# Editing a minibinder against 3-oxoacyl-ACP synthase

The target is a 3-oxoacyl-ACP synthase from Streptomyces.

Target sequence: MTSFAAVSTYLPPSVPISELREESPLDAGMARRFQRFYGLASVCRDPERTEAELLLAAAAKLDGLRGREERVRYLVQARTFVSSRPDPTSALRDIGRELGLSNATAFSVAGQACASGLQAVDICGRLLAADADPDALALVLTGEKTFTPVARCVPRSNVGGEAAAAVLVRRGGTADGDRVLGRAVRTYGEYHAEAITGEASSAEFNKLYPEALGEVLLAACADSGVTLDDIDLIIPHSVNTISWKAVADRFGFPVERIFLDNIPVTGHCFAADPFINYGTAGQLGRLRPGARYLLTAVGLGATYSAMVVEH

Starting binder: MYIEITAVFQSEEAQKKFLKKFKKYLEDEAKKNKGKKDAYTLVFKILDEHGELQQLEEIVIYRDD

All structures and binding effects here are computed, and only experiments could confirm them.

## The first strand and the helix

Q: Binder E4 forms a backbone hydrogen bond with target A110, and binder A7 rests against target F107. What follows from E4W with A7I?

A: Predicted affinity falls sharply, so the starting design remains the parent. The variant cannot be placed reliably on the target. Larger side chains may crowd the strand pairing, but either edit could be responsible.

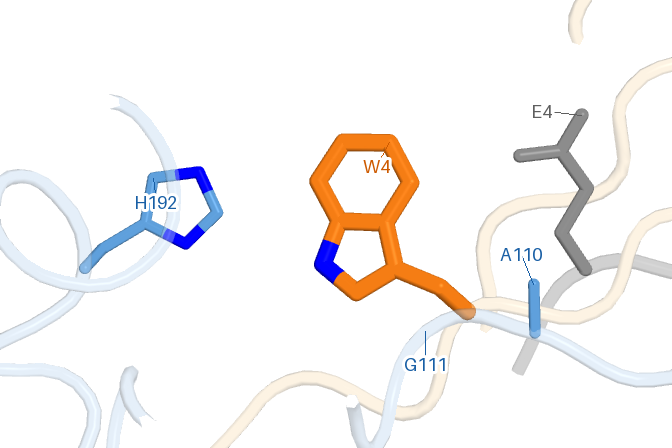
E4W near target A110, G111 and H192, with the old side chain gray, the new one orange and target residues blue. These views use one predicted model apiece and draw its polar contacts as dashes; the text counts only contacts that most of the models share.

Q: On the same strand, E4 pairs with target A110, while T6 pairs with target S108 and touches P88 and T89. What do E4H and T6V do?

A: Predicted binding is essentially unchanged, and the parent stays. H4 and V6 keep the same contacts, probably because backbone pairing does not require the original side chains.

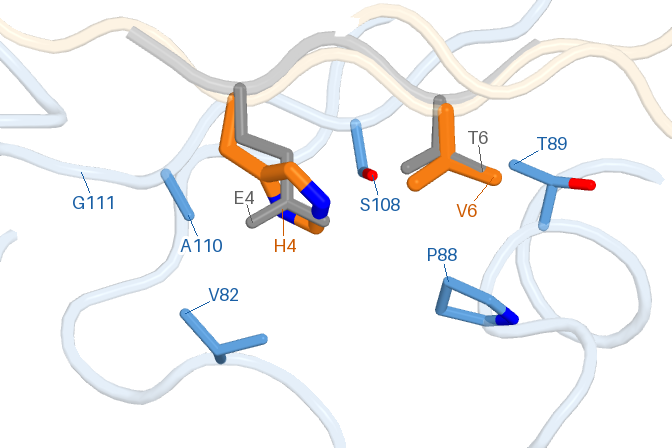
E4H and T6V with target P88, T89, S108 and A110.

Q: In the binder's helix, D28 forms a salt bridge with target R126. How does D28P fare?

A: The edit is predicted to be harmful and is dropped. P28 has no lasting target contact, and the links from binder Y25 to target D122 and binder K32 to target D223 disappear. Proline removes the charge and, lacking a backbone NH, may also distort the helix.

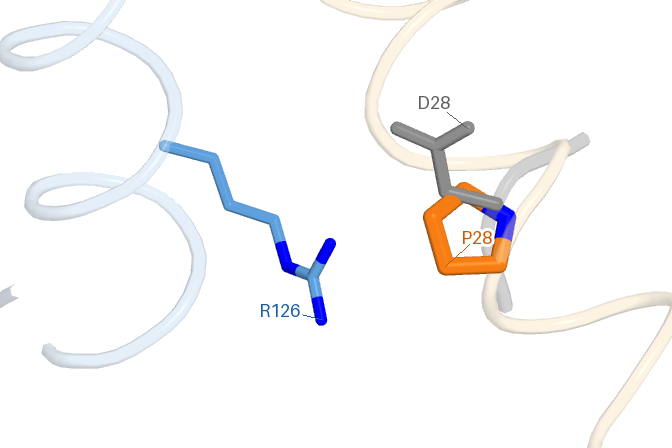
D28P beside target R126.

Q: Binder T6 lies against target P88 and T89 and bonds to the S108 backbone. What does T6Q change?

A: Computed binding holds about level, and the parent is retained. Q6 keeps the backbone bond but leaves P88 and T89, suggesting that this packing contributes little.

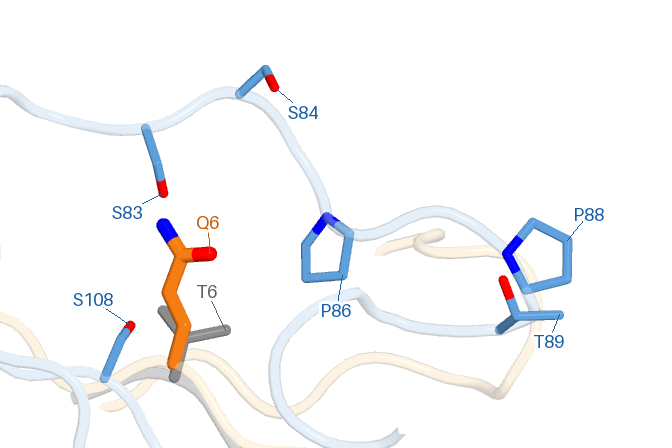
T6Q near target P88, T89 and S108.

## The end of the helix and its loop

Q: Binder N33, in the loop after the helix, only grazes target V185. What is the effect of N33D?

A: Predicted affinity rises, and this variant becomes the parent. D33 settles against target R186 and T187, hydrogen bonding to both the backbone and side chain of T187. Binder K36 gains a backbone bond to T187 and contact with Y188. Aspartate accepts hydrogen bonds well and may be favored near arginine. It seems to anchor the loop, outweighing lost links from binder K21 to target Y74 and binder K32 to target D223.

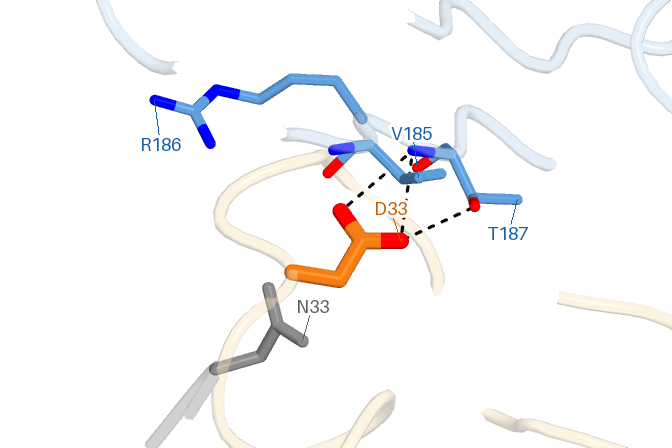
N33D with target V185, R186 and T187.

Q: Binder E29 forms a salt bridge with target R183 but sits near the similarly charged D122. What happens with the shorter side chain of E29D?

A: Computed binding goes down, so E29 stays. D29 bridges to both target R126 and R183, yet binder D28 loses R126 and binder D33 loses its bond to the T187 backbone. Disturbing these neighbors may cost more than the new salt bridges provide.

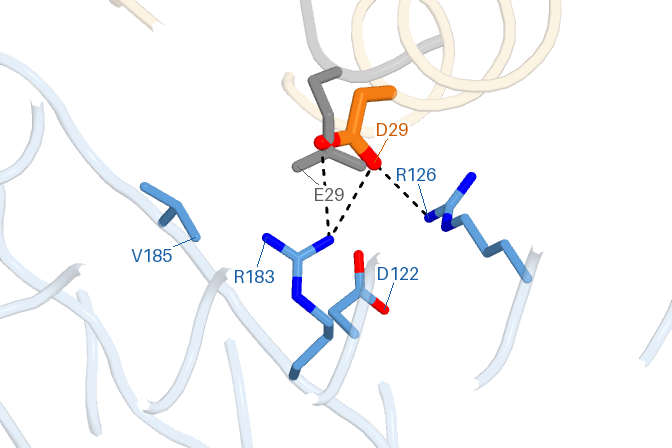
E29D among target D122, R126 and R183.

## The strand and helix around target F107 to G111

Q: Binder Y2 touches target G111, and E4 pairs with target A110. How do Y2L and E4K fare together?

A: Predicted binding is improved, and both edits join N33D in the parent. L2 still covers G111, while K4 keeps the backbone bond and reaches target V82. Binder M1 gains target T187, and binder K45 forms a salt bridge with target D87. The binder may sit more snugly, though neither edit can be credited alone.

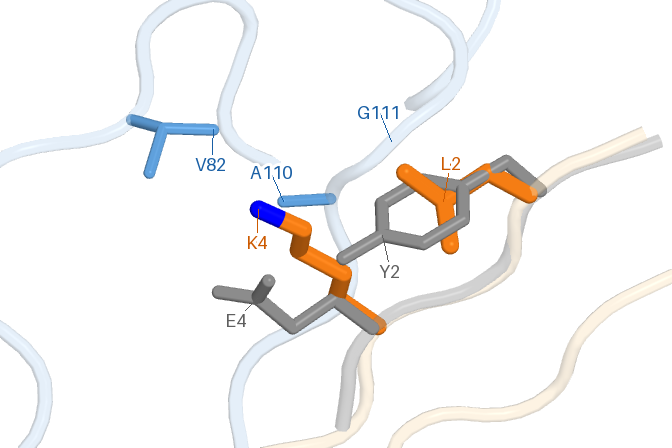
Y2L and E4K beside target V82, A110 and G111.

Q: Binder F22 nestles against target F107 and I123, and E29 pairs with target R183. What comes of F22H with E29P?

A: Computed binding goes down steeply, and neither edit is kept. No dependable bound arrangement emerges. Polar histidine may suit the hydrophobic patch poorly, and proline may disrupt the helix, but their effects cannot be separated.

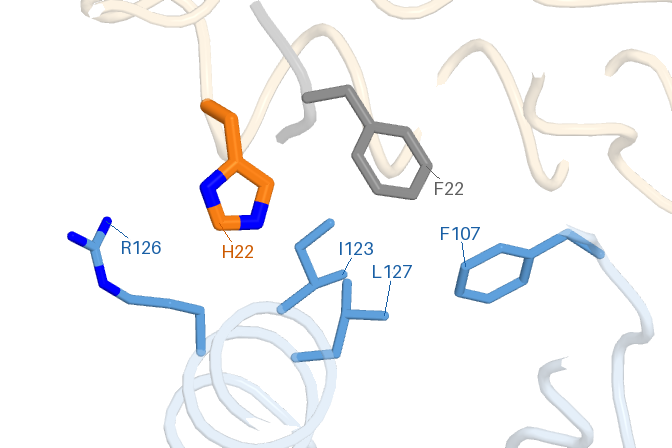
F22H, laid onto the parent's pose, with target F107, I123, R126 and L127.

Q: Binder I5 contacts target F107 and V109. What does I5V do?

A: It is predicted to be harmless, with no gain to carry forward. V5 retains F107 and loses V109, so a slightly smaller hydrophobic side chain appears sufficient.

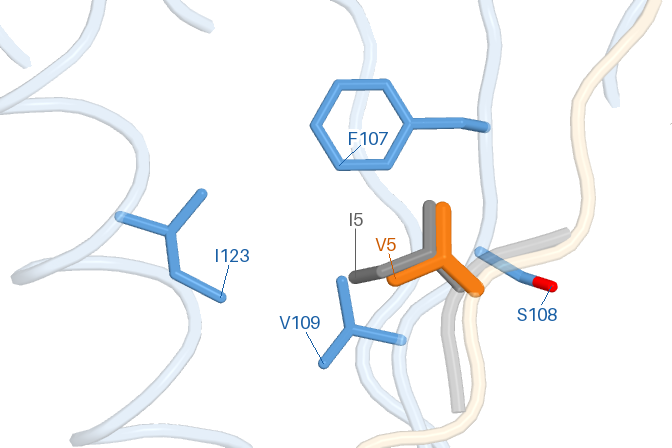
I5V near target F107, V109 and I123.

Q: In the helix, binder K21 brushes target Y74 and L127. What follows the charge reversal K21E?

A: Predicted affinity falls, and lysine stays. E21 makes only glancing contact with target R126, L127 and A130, while binder T6 loses target T89. These small changes do not clearly explain the result.

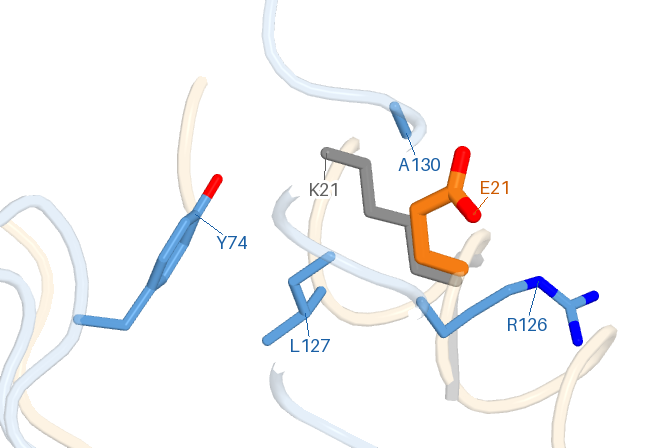
K21E with target Y74, R126, L127 and A130.

## The loops and the helix's polar contacts

Q: Binder L2 touches target G111, while K36 bonds to the target T187 backbone and lies against Y188. What do L2V and K36A do?

A: Predicted binding is greatly reduced, and the parent stands. A36 keeps the backbone bond but loses Y188, and V2 only skims target A110 and G111. Both shorter side chains give up packing, and either loss could matter.

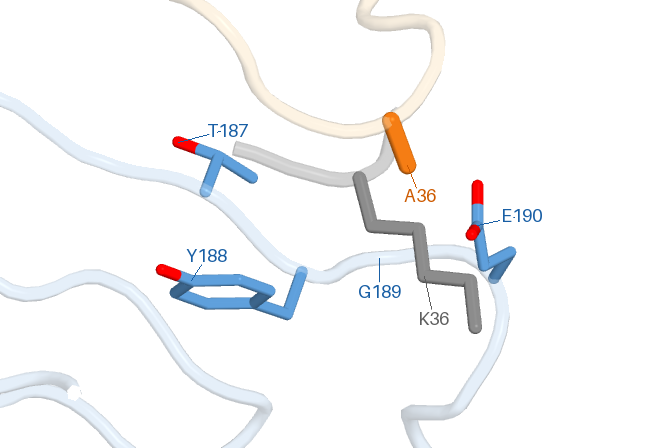
K36A near target T187 and Y188, with the parent laid onto the new pose.

Q: Binder Y25 hydrogen bonds to target Q119 and D122 and leans on I123 and R126, while E29 pairs with target R183. How does Y25V with E29K compare?

A: The pair is predicted to be harmful and is set aside. V25 touches target R126 and L127 but has no hydroxyl for hydrogen bonding. K29 takes up Q119 and D122, though near the positive R183. The bridge from binder D28 to R126 and the bond from binder D33 to the T187 backbone vanish, as with E29D, so the new contacts probably fail to repay the losses.

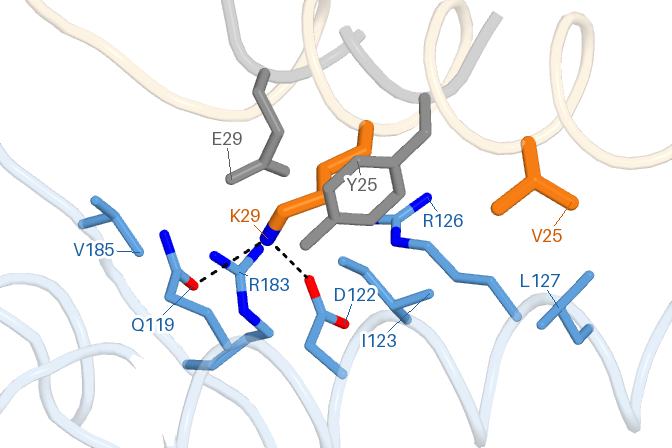
Y25V and E29K among target Q119, D122, R126 and R183.

Q: In the binder's loops, K37 contacts target T187 and G189, and E49 scarcely reaches target R93. What results from K37P with E49D?

A: Predicted affinity falls a long way, and both edits are dropped. P37 holds no steady contact, while D49 remains marginal. The first strand also loses packing against target G111, A110 and R93. Proline may reshape the loop and unsettle the binder, although its effect is not isolated.

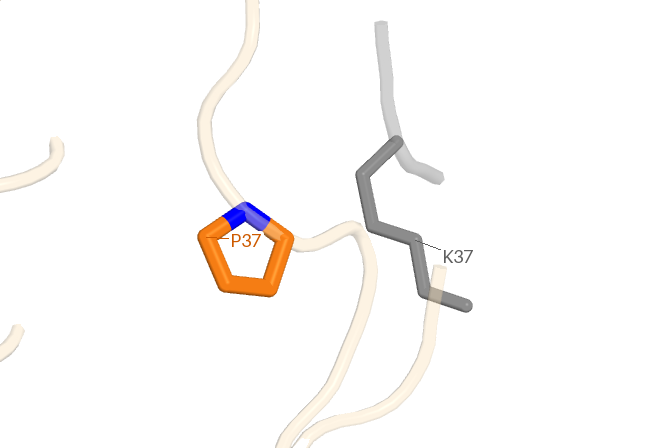
K37P, with the parent laid onto the new pose and no target residue close enough to draw.

## The first strand and the surface around target V185

Q: Binder I5 sits against target F107 and V109, and K21 lightly touches target Y74 and L127. What happens with I5W and K21F?

A: Computed binding goes down, leaving the parent in place. The binder shifts, with W5 meeting target Q112 and F21 meeting I123, R126 and L127. Binder M1 is displaced from target V185 and T187. A site that accepts isoleucine or valine may be too tight for tryptophan, but F21 could also drive the shift.

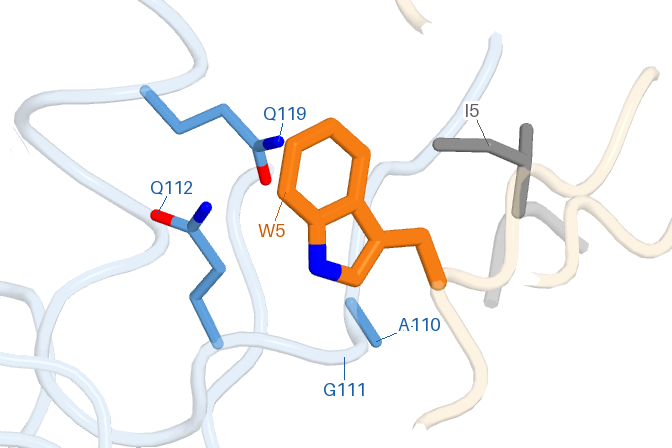
I5W near target G111, Q112 and Q119, with the parent laid onto the new pose.

Q: Binder M1 lies across target V185 and T187. What is the effect of M1N?

A: This single edit is predicted to be very harmful, so methionine stays. N1 makes only faint contact with target G189, and binder L2, T6 and V8 lose packing too. Methionine's long nonpolar side chain probably holds down the end of the strand in a way that short, polar asparagine cannot.

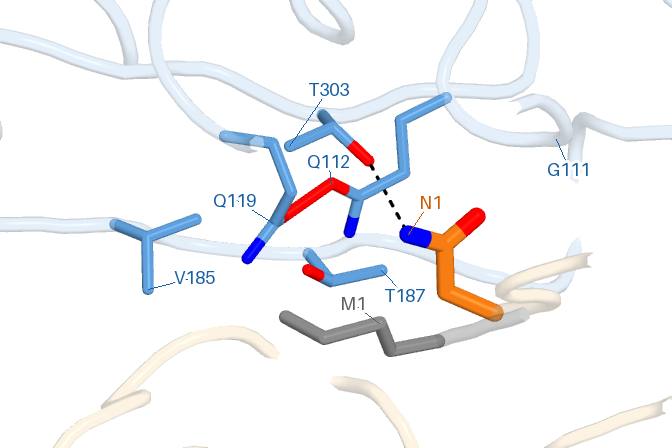
M1N with target Q112, V185 and T187.

Q: Binder T6 pairs with target S108 and touches T89, while D33 hydrogen bonds to target T187. What do T6L and D33Y do?

A: Predicted binding is strongly reduced, and neither edit is adopted. L6 keeps the backbone bond and touches target P88. Y33 leaves T187 for target R183, A184 and V185. Since position 6 tolerates valine and glutamine, losing the aspartate anchor is the likelier cause, though leucine is not tested alone.

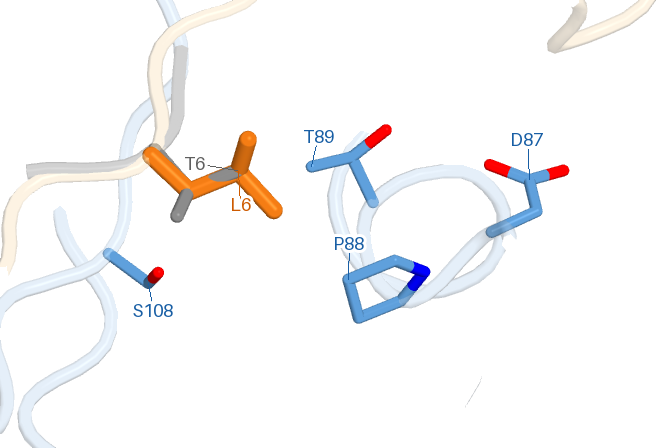
T6L beside target P88, T89 and S108.

Q: Binder E29 bridges to target R183 near D122, and K32 lies near the positive target residues R126 and R183. How do E29Y and K32Q fare?

A: Predicted binding is about unchanged, and the parent is kept. Y29 hydrogen bonds to target Q112 and T187 and covers V185, while Q32 makes only light contacts. New bonds and less charge repulsion may offset the loss of the salt bridge and of binder M1's contact with V185.

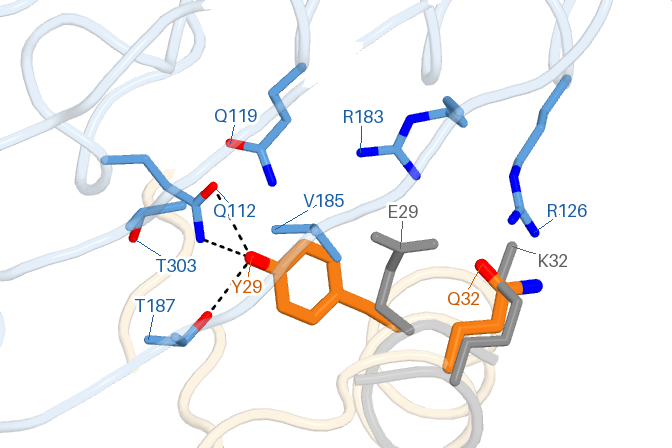
E29Y and K32Q among target Q112, R183, V185 and T187.

## The whole interface

The best design carries Y2L, E4K and N33D, and its predicted binding is greatly improved over the start, with a confidently modelled interface.

Final binder: MLIKITAVFQSEEAQKKFLKKFKKYLEDEAKKDKGKKDAYTLVFKILDEHGELQQLEEIVIYRDD

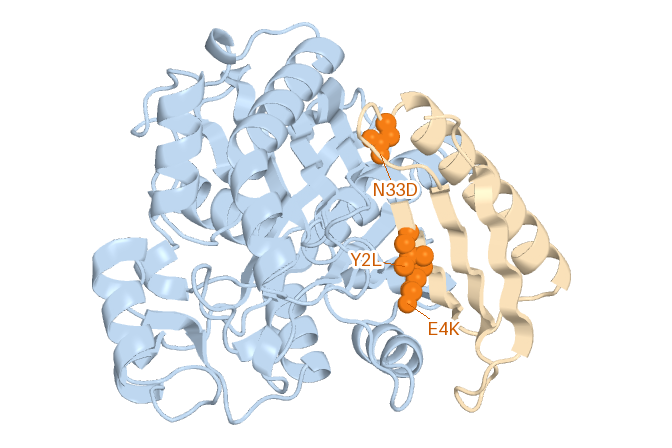
The final complex, with the target pale blue, the binder pale orange and side chains that differ from the start as orange spheres.

The predictions favor a binder strand that pairs with the backbone of target A106, S108 and A110. It does best with methionine at position 1, leucine and lysine together at 2 and 4, and a modest hydrophobic residue at 5, while position 6 is more tolerant. On the helix, aromatic F18 and F22 cover target F107, Y25 bonds to target Q119 and D122, and acidic D28 meets target R126. In the loop, the predictions favor aspartate at 33 against target T187, with K36 and K37 lying along target T187 to G189.

They disfavor a short polar residue at binder position 1, glutamate at 21, aspartate at 29 and proline at 28. Paired edits also caution, less conclusively, against proline at 29 or 37, tryptophan at 4 or 5, replacing F22 or D33, and trimming side chains at 2, 25 or 36.